# Notes on a Minibinder for the Bacterial Ribosomal Protein bS20

The target is the small ribosomal subunit protein bS20 from bacteria.

Target sequence: MARRHKSAMKRMRQEQKRHLRNVSVKSSLKTFAKHVERFVDQKDVSHAETMLRKAMSAFDKAAGKGIIHPNKAARKKAALSRKVHALQRGA

Starting binder sequence: MSQEWIELAEFLEKKASEMAEAVDDEEKKERFESLAEKFQEAESEEEVDEGNDAWWDLLLSLD

The two are predicted to dock like this:
């Protein structure tokens, strides 16, 4: 019976939309982490702090949506936070 | 604008354009298109930062 075709097609469109959202979130998290590290390498305390706050918020939101595992989010946040914190103490 | 901010703006413009092509919702499509233009035309770190905040709000609203 074909009456379930609409539900199956709706599910596929929703899964594709979620997939594209998830890919975009993950690539954005990678880019933000990269920029935090670059500002730390440049000793740019102000921009490193700003990017860290945005990255930590983004990691929390992504974990809350189930896009990344909470353990991965926690590890990434801790690693970035340690780098910026060390820069702040050296300033 | 520093090289880091230029690269971020280019990245976000590309991502916003990709999402604009992919979404079916006309309102969200127009919002992604507007963000892509904002990133393309950004001349300051503040403009990129404002666009980025809007990018995250819109991207996560796709639930």
């Amino acid at each position: 019976m074909a009456r379930r075709h609409k539900s199956a097609m709706k599910r596929m469109r929703q899964e594709q939309k979620r997939h594209l959202r998830n890919v975009s979130v993950k690539s954005s998290l990678k880019t933000f982490a990269k920029h935090v590290e670059r500002f730390v390498d440049q000793k740019d305390v102000s921009h490193a702090e700003t990017m860290l706050r945005k990255a930590m918020s983004a990691f929390d939101k992504a974990a809350g949506k189930g896009i990344i595992h909470p353990n991965k989010a926690a590890r990434k946040k801790a690693a970035l936070s340690r780098k910026v914190h060390a820069l702040q103490r050296g300033a | 604008m520093s090289q880091e901010w230029i690269e971020l703006a280019e990245f976000l413009e590309k991502k916003a354009s990709e999402m604009a092509e992919a979404v079916d919702d006309e309102e969200k499509k127009e919002r992604f298109e507007s963000l892509a233009e904002k990133f393309q035309e950004a001349e300051s770190e503040e403009e990129v930062d404002e666009g980025n905040d809007a990018w995250w709000d819109l991207l996560l609203s796709l639930d």

Nothing here has been measured in a laboratory: structures and binding outcomes alike are computed.

## 1. Glu27Asp + Asp63Gln

The starting design serves as the first working design. Glu27, in the binder's helix 2, has no steady contact with the target. Asp63, in the loop at the end of the chain, forms salt bridges with the target's Arg21 and Lys65. The double mutant shortens one acid and neutralizes the other.

Predicted binding is unchanged, and the working design stays as it was. Asp27 still touches nothing steadily, and Gln63 lies only loosely near the target's Gln14, Arg18 and Arg21. The salt bridges of Asp63 may therefore add little, though two swaps made together cannot prove it.

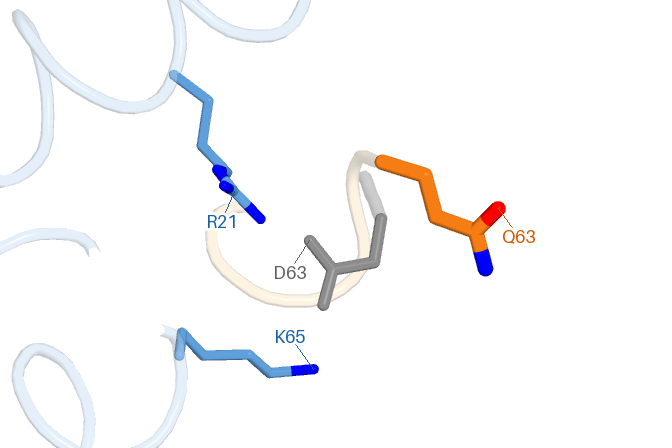
Close-up of Asp63Gln, with the old side chain gray, the new one orange and the target's Arg21 and Lys65 blue. These views use one predicted model apiece and draw its polar contacts as dashes; a bond that most other predictions lack is treated as absent in the text.

## 2. Leu8Phe

Leu8 sits in helix 1 of the binder, against the target's Phe32 and His35. The swap puts an aromatic ring in place of a smaller nonpolar side chain.

The mutant is predicted to bind as well as the working design, no better and no worse, so Leu8 stays. Phe8 keeps both contacts and adds the target's Thr31. Both side chains are nonpolar, which probably explains why the site accepts either.

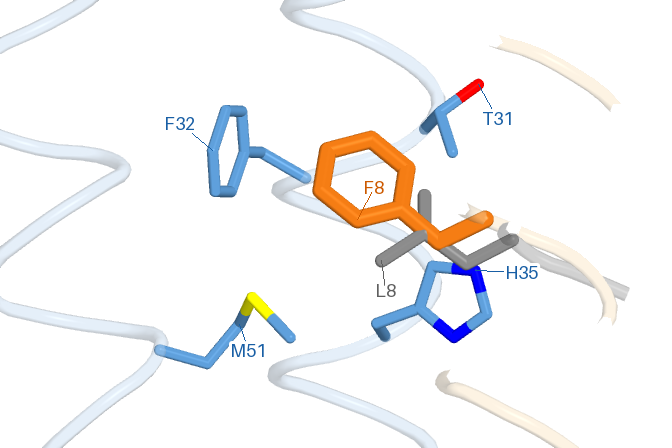
Close-up of Leu8Phe, with the target's Thr31, Phe32, His35 and Met51.

## 3. Trp5Val + Leu60Gln

Trp5, in helix 1, packs against the target's Phe39 and Met51. Leu60, near the end of helix 3, lies along the target's Lys61 and Lys65, and its backbone hydrogen-bonds to Lys65. This mutant trims the first side chain and makes the second polar.

Predicted binding is greatly reduced, and neither swap is kept. The model no longer settles on a trustworthy placement of the binder, so the new contacts cannot be read. Both swaps give up nonpolar surface, a plausible cause, but their effects cannot be separated.

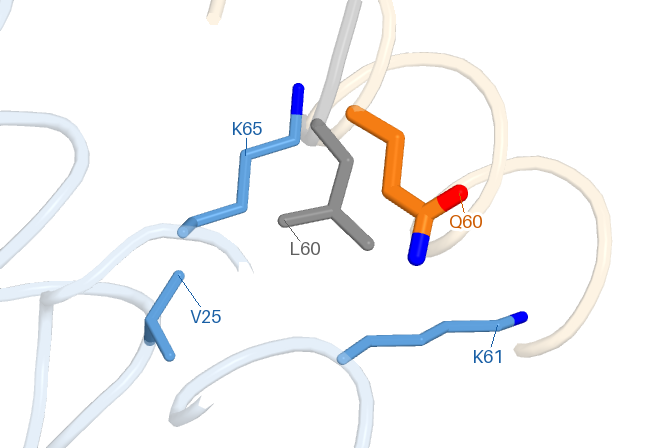
Close-up of Leu60Gln, laid onto the earlier design's pose, with the target's Val25, Lys61 and Lys65.

## 4. Phe11Ala

Phe11, in helix 1, packs on the target's Ser27, Ser28 and Thr31. The swap to alanine removes the whole ring.

For this mutant, predicted binding is unchanged, and the working design keeps Phe11. Ala11 only grazes Thr31. Elsewhere, the binder's Lys15 gains a hydrogen bond to Ser27, while Trp55 and Leu59 lose their packing on the target's Ser24 and Arg21 respectively. The ring's neighbors here are small and partly polar, so it may have had little to gain from them.

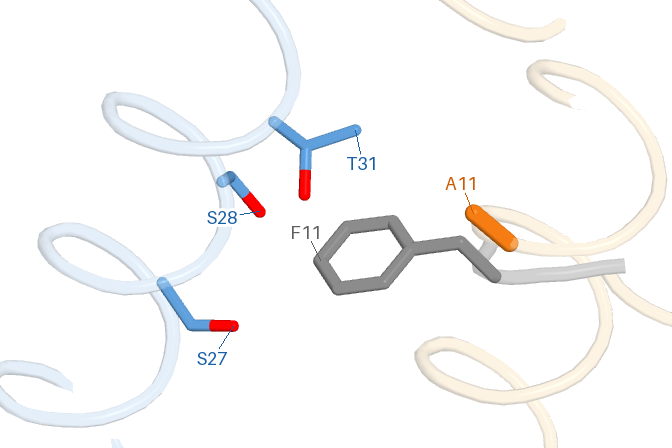
Close-up of Phe11Ala, with the target's Ser27, Ser28 and Thr31.

## 5. Leu62Trp

Leu62 lies in the loop after helix 3 and packs on the target's Arg21. Tryptophan offers a much larger, aromatic surface at the same place.

The prediction does not move: binding is unchanged, and Leu62 remains. Trp62 covers Lys17 as well as Arg21. That extra contact brings no predicted gain, and the contacts do not say why.

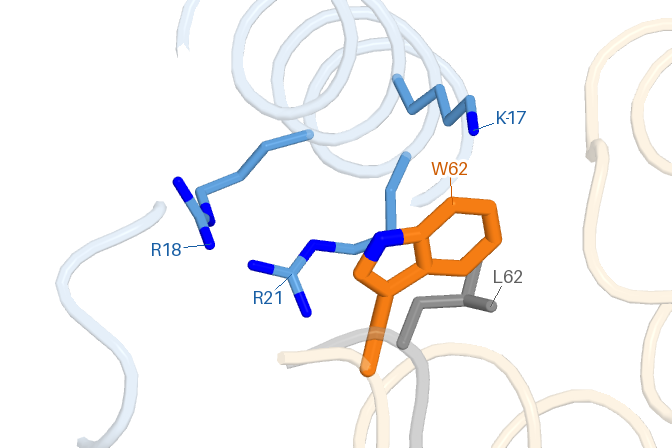
Close-up of Leu62Trp, with the target's Lys17, Arg18 and Arg21.

## 6. Trp5Tyr + Asp49Ser

Trp5 again packs on the target's Phe39 and Met51. Asp49, in helix 3, makes a salt bridge with the target's Lys54. One swap exchanges an aromatic side chain for a smaller one with a hydroxyl group; the other replaces an acid with a short, neutral, polar residue.

Predicted binding is greatly improved, and both swaps are carried forward in a new working design. Tyr5 keeps Phe39 and Met51 and adds His47, while Ser49 trades the salt bridge for a hydrogen bond to Lys54. Nearby, Glu4 now packs on His35 and Leu8 no longer does. Tyrosine's ring probably preserves the aromatic packing on Phe39, but these modest changes do not account for so large a gain, nor show which swap matters more.

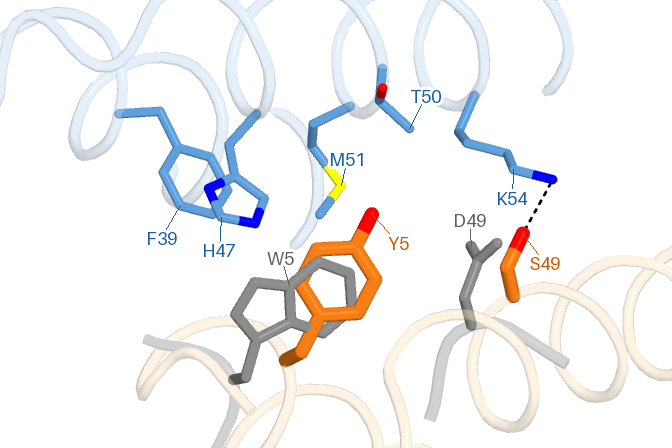
Close-up of Trp5Tyr and Asp49Ser, with the target's Phe39, His47, Thr50, Met51 and Lys54.

## 7. Asp53Trp + Leu60Tyr

Asp53, in helix 3, holds a salt bridge with the target's Lys54. Leu60 still packs on Lys61 and Lys65, with its backbone bonded to Lys65. Both positions receive large aromatic side chains.

This mutant is predicted to bind far less well than the working design, which is retained. No reliable placement emerges, so no new contacts can be described. Asp53Trp removes a negative charge that faces a lysine, which may contribute, but Leu60Tyr is an equally open suspect.

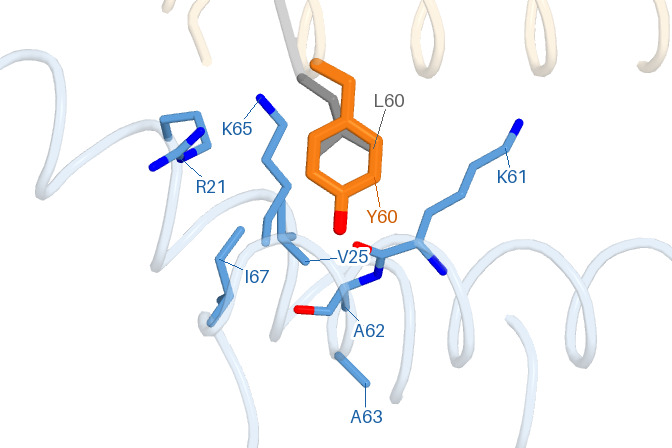
Close-up of Leu60Tyr, laid onto the earlier design's pose, with the target's Arg21, Lys61, Lys65 and Ile67 among the residues drawn.

## 8. Leu8Met + Leu60Lys

In the working design, Leu8 packs on the target's Phe32, and Leu60 covers Lys61 and Lys65. The first swap keeps a nonpolar side chain; the second introduces a positive charge.

Predicted binding is greatly reduced, so both leucines stay. The model again gives no dependable pose. Leu8Met is a mild change in chemistry, so the likelier problem is losing the nonpolar side chain at position 60, though the pair leaves this unproven.

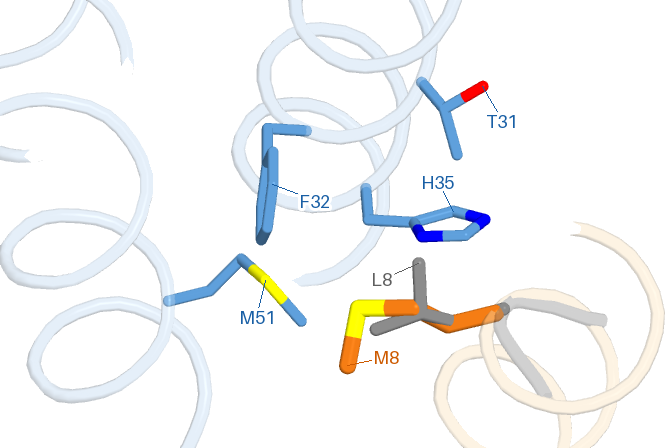
Close-up of Leu8Met, with the target's Thr31, Phe32, His35 and Met51.

## 9. Ser2Ala + Glu27Asp

Ser2, in the loop before helix 1, lies loosely near the target's Phe39 and His47. Glu27 has no steady contact. The mutant swaps a polar side chain for a small nonpolar one and shortens the distant acid.

Predicted binding is improved, and Ala2 and Asp27 join the working design. Ala2 now packs on Phe39, while Asp27 touches nothing steadily. Nonpolar Ala2 plausibly suits the aromatic Phe39 better than serine does, although the two swaps are not tested apart.

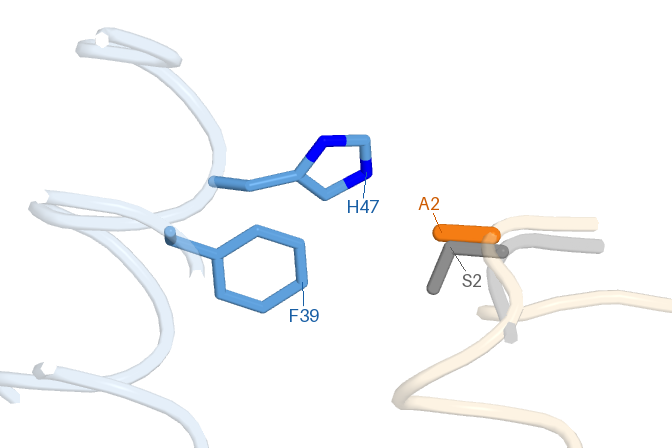
Close-up of Ser2Ala, with the target's Phe39 and His47.

## 10. Glu4Asp + Leu8Arg

Glu4, in helix 1, is a busy residue: it packs on the target's His35, Arg38 and Phe39, forms a salt bridge with Arg38 and hydrogen-bonds to Gln42. Leu8 sits loosely among Thr31, Phe32, His35 and Met51. One swap shortens the acid; the other puts a positive charge where leucine was.

A large drop in predicted binding follows, and the working design is unaltered. The binder's placement is too uncertain to list contacts. A charged Arg8 beside nonpolar Phe32 and Met51 is a reasonable suspect, but the shorter Asp4 cannot be cleared.

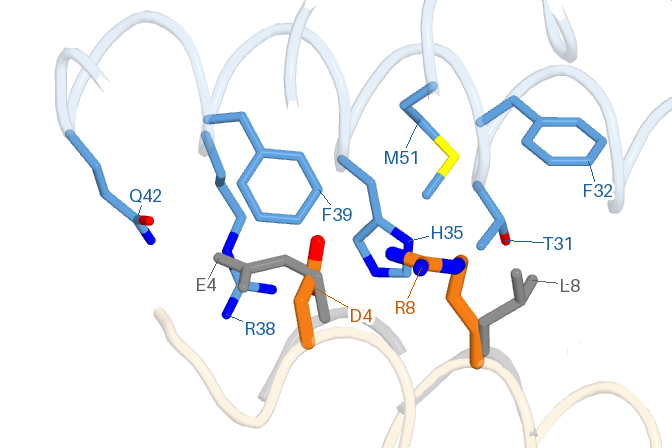
Close-up of Glu4Asp and Leu8Arg, laid onto the earlier design's pose, with the target's Phe32, His35, Arg38, Phe39 and Gln42 among the residues drawn.

## 11. Glu4Ser + Leu59Lys

Glu4 has the same contacts as before, including the salt bridge with the target's Arg38. Leu59, in helix 3, packs on Arg21, Ser24 and Val25. This mutant removes a negative charge at one site and adds a positive one at the other.

The working design survives here too, because predicted binding is greatly reduced. No trustworthy pose remains to examine. Both swaps make the binder more positive next to target arginines, which probably works against it; their separate shares are unknown.

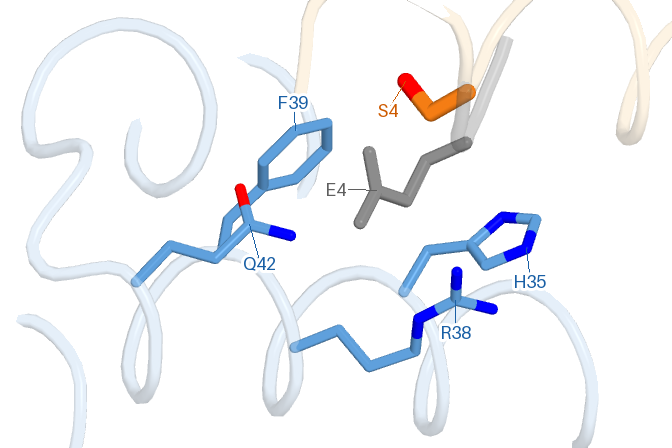
Close-up of Glu4Ser, laid onto the earlier design's pose, with the target's His35, Arg38, Phe39 and Gln42.

## 12. Val23Asp + Asp57Gln

Val23, in the loop after helix 1, packs on the target's Lys17. Asp57, in helix 3, comes only loosely near Lys61. The mutant adds an acid at the first position and removes one at the second.

Predicted binding is far weaker, and neither swap is retained. The pose is again unreliable. On charge alone, an acid near Lys17 looks sensible, so simple charge matching does not explain this result.

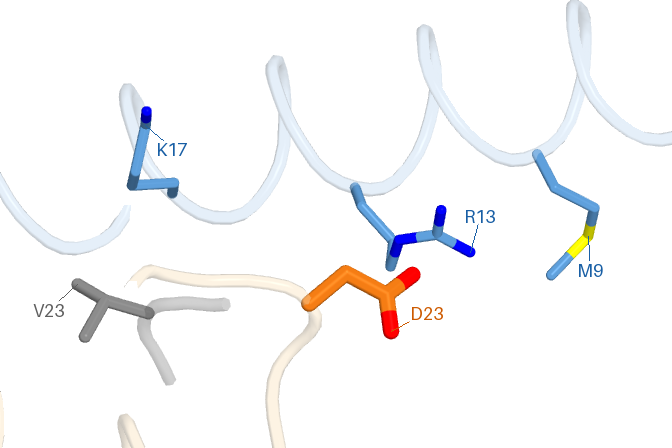
Close-up of Val23Asp, laid onto the earlier design's pose, with the target's Met9, Arg13 and Lys17.

## 13. Glu7Leu + Leu60Arg

Glu7, in helix 1, hydrogen-bonds to the target's His35 and forms a salt bridge with Arg38. Leu60 packs on Lys61 and Lys65. Here an acid becomes nonpolar, and a nonpolar residue becomes positively charged.

The mutant falls well behind the working design in predicted binding, and the design stands. Its contacts cannot be read with confidence. Losing the negative charge that faces Arg38 is one plausible cause; the change at position 60 may be another.

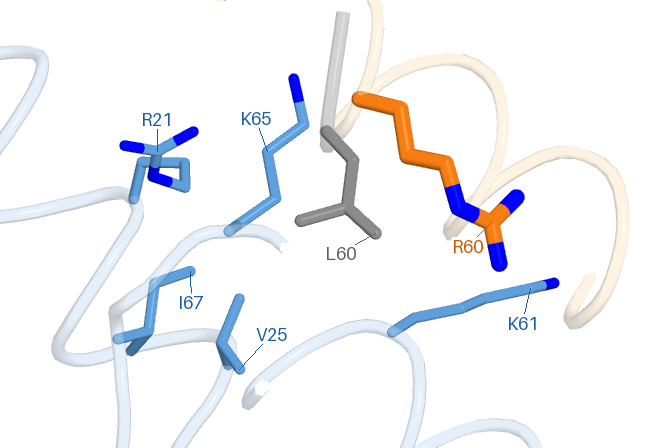
Close-up of Leu60Arg, laid onto the earlier design's pose, with the target's Arg21, Val25, Lys61, Lys65 and Ile67.

## 14. Glu7Ile + Leu59Met

Glu7 has the same two partners, His35 and Arg38, and Leu59 packs on the target's Arg21, Ser24 and Val25. The mutant places a nonpolar residue at position 7 and a more flexible one at position 59.

Predicted binding is greatly reduced, so Glu7 and Leu59 stay. This time the contacts can be read. Ile7 packs on His35 but has no salt bridge with Arg38, and Met59 keeps Arg21 and Val25 but not Ser24. Glu4 and Leu8 pick up contacts with His35, while Val23 loses Lys17 and Trp55 loses Ser24. The missing charge opposite Arg38 is the likeliest culprit, though Leu59Met may share the blame.

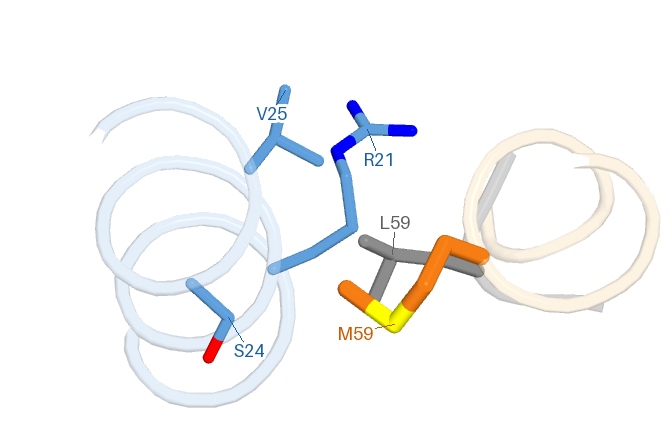
Close-up of Leu59Met, with the target's Arg21, Ser24 and Val25.

## 15. Glu45Lys

Glu45, at helix 3, packs on the target's His47 and hydrogen-bonds to it. The swap reverses the charge of the side chain.

On its own, this swap greatly reduces predicted binding, and Glu45 is kept. Lys45 still packs on His47, but the hydrogen bond is gone, and Val23 loses its packing on Lys17. A positive side chain is probably a poor match for a target surface already rich in lysine and arginine.

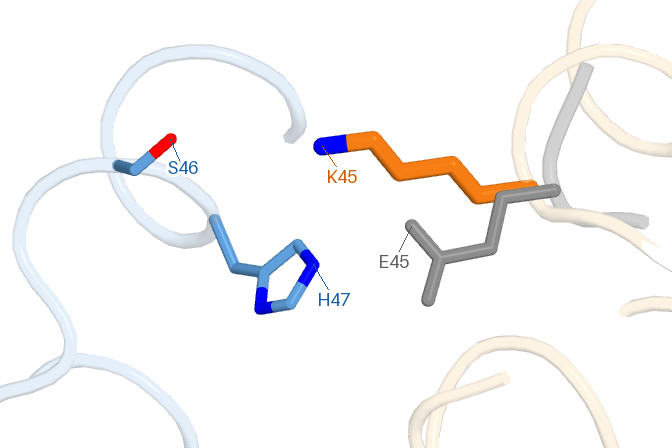
Close-up of Glu45Lys, with the target's Ser46 and His47.

## 16. Ala22Glu + Leu62Phe

Ala22, in helix 1, lies loosely against the target's Leu20, and Leu62 packs on Arg21. The first swap brings in a longer, charged side chain, the second an aromatic one.

Predicted binding is much reduced, and the working design does not change. Glu22 packs on Leu20, and Phe62 reaches both Lys17 and Arg21. Elsewhere, Glu7 loses its hydrogen bond to His35, and Val23 its packing on Lys17. A charged residue against nonpolar Leu20 is a plausible weakness, but Leu62Phe cannot be ruled out.

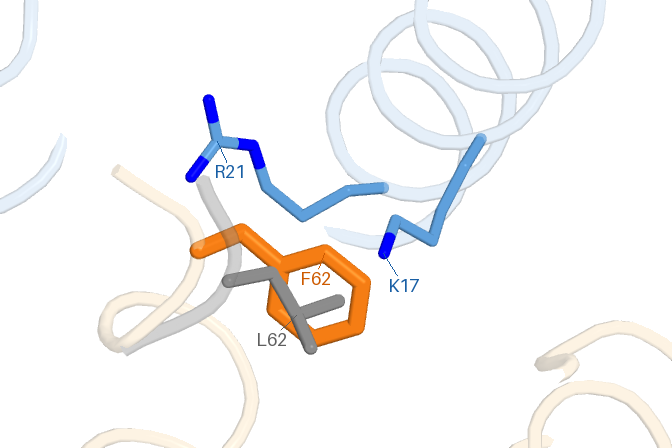
Close-up of Leu62Phe, with the target's Lys17 and Arg21.

## 17. Leu62Val

Leu62 still packs on the target's Arg21 from the loop after helix 3. Valine is also nonpolar, but smaller.

Predicted binding is improved, and Val62 enters the working design. It packs on both Lys17 and Arg21, and its backbone hydrogen-bonds to Arg21. Since the larger Trp62 and Phe62 also reach both residues, the added packing alone is a weak explanation; the backbone bond may help.

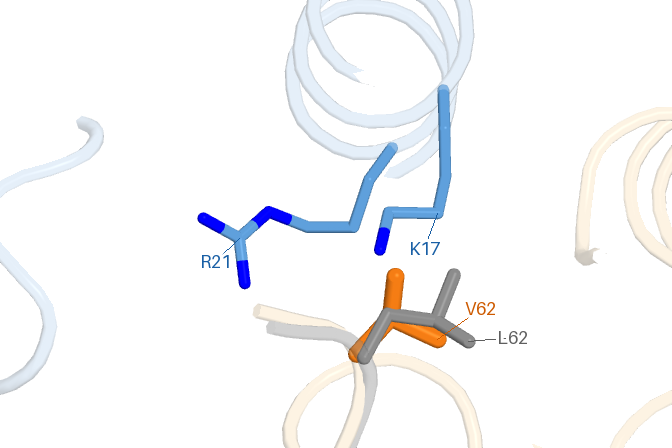
Close-up of Leu62Val, with the target's Lys17 and Arg21.

## 18. Phe11Glu + Trp56Leu

Phe11 packs on the target's Ser27, Ser28 and Thr31. Trp56, in helix 3, packs on Val25, Ser28, Leu29, Phe32 and Ala58. The mutant puts an acid at the first site and a smaller nonpolar residue at the second.

Compared with the working design, predicted binding is greatly reduced, and both aromatic residues remain. Glu11 has no steady contact, and Leu56 loses Ser28 and Leu29. Asn52 gains packing and hydrogen bonds at Ser28, but Ala2 loses Phe39, and Glu4 loses its packing and backbone hydrogen bond at His35. The smaller nonpolar surface of Leu56 is a likely factor, though Phe11Glu came with it.

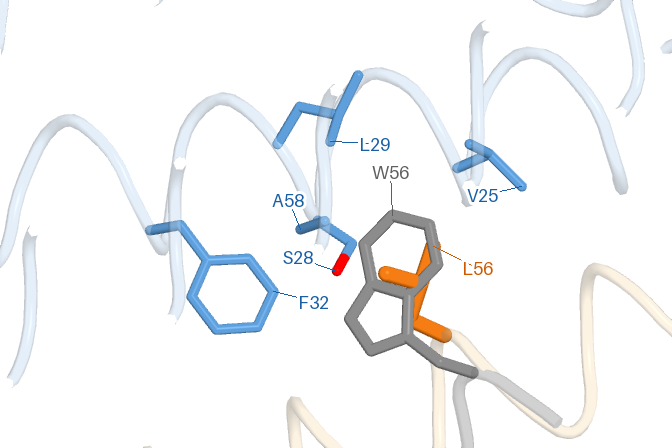
Close-up of Trp56Leu, with the target's Val25, Ser28, Leu29, Phe32 and Ala58.

## 19. Gly51Ala + Asp63Gln

Gly51, in helix 3, has no steady target contact. Asp63 now bonds to the target's Lys17 through its backbone. The mutant adds a methyl group at position 51 and removes the charge at position 63.

Predicted binding is unchanged, and neither swap is adopted. Ala51 makes no steady contact, Gln63 lies loosely near Lys17 and Arg18, and Trp55 loses its hydrogen bond to Ser28. The side-chain charge at position 63 again appears dispensable, with the usual caution about paired swaps.

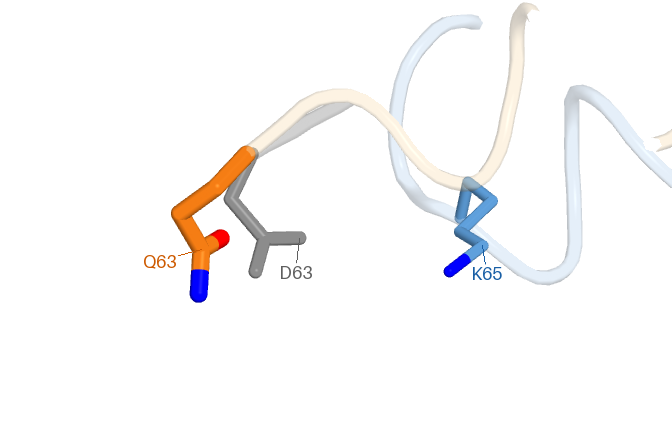
Close-up of Asp63Gln, with the target's Lys65.

## The Resulting Design

The best design overall is the one completed by Leu62Val. It carries Ser2Ala, Trp5Tyr, Glu27Asp, Asp49Ser and Leu62Val, and its predicted binding is far better than that of the starting design.

Final binder sequence: MAQEYIELAEFLEKKASEMAEAVDDEDKKERFESLAEKFQEAESEEEVSEGNDAWWDLLLSVD

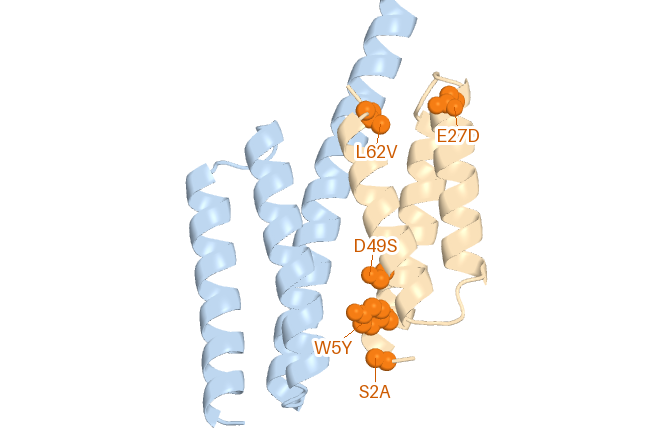
The whole final complex, with the target pale blue, the binder pale orange and the side chains that differ from the start shown as orange spheres.

## What This Target Wants from a Binder

The predictions favor a binder that combines nonpolar packing with well-placed acids. In helix 1, position 5 does best as tyrosine, an aromatic residue against the target's Phe39 and Met51, though its gain arrived together with Asp49Ser. Position 8 accepts leucine or phenylalanine beside Phe32; arginine there appeared only in a poorly predicted pair. Position 2 seems to suit a small nonpolar residue near Phe39.

In helix 3, the predictions favor keeping Trp56, Leu59 and Leu60 as a nonpolar strip. Every replacement tried at these positions accompanied a large predicted loss, but always with a second swap, so the case is suggestive rather than settled. Just beyond, valine is the best residue tried at position 62, and larger aromatic ones bring no predicted benefit.

The target's face is rich in positive charge, and acids answer it. Glu4 and Glu7 both pair with Arg38, and losing either charge goes with much weaker predicted binding, again in paired swaps. Glu45, beside His47, has the clearest support, because its reversal to lysine was tested alone. Not every acid matters equally: Asp49 gives way to serine in the best design, and Asp63 can apparently lose its charge without predicted cost.

What the predictions advise against is adding positive charge at positions 45, 59 or 60, with firm evidence only for 45. They also caution against putting acids at positions 11, 22 or 23, where each appeared in a poorly predicted pair. Phe11 itself seems to be a freer position, since alanine alone leaves predicted binding unchanged. More contact is not always better, and a swap judged only in company still deserves a test of its own.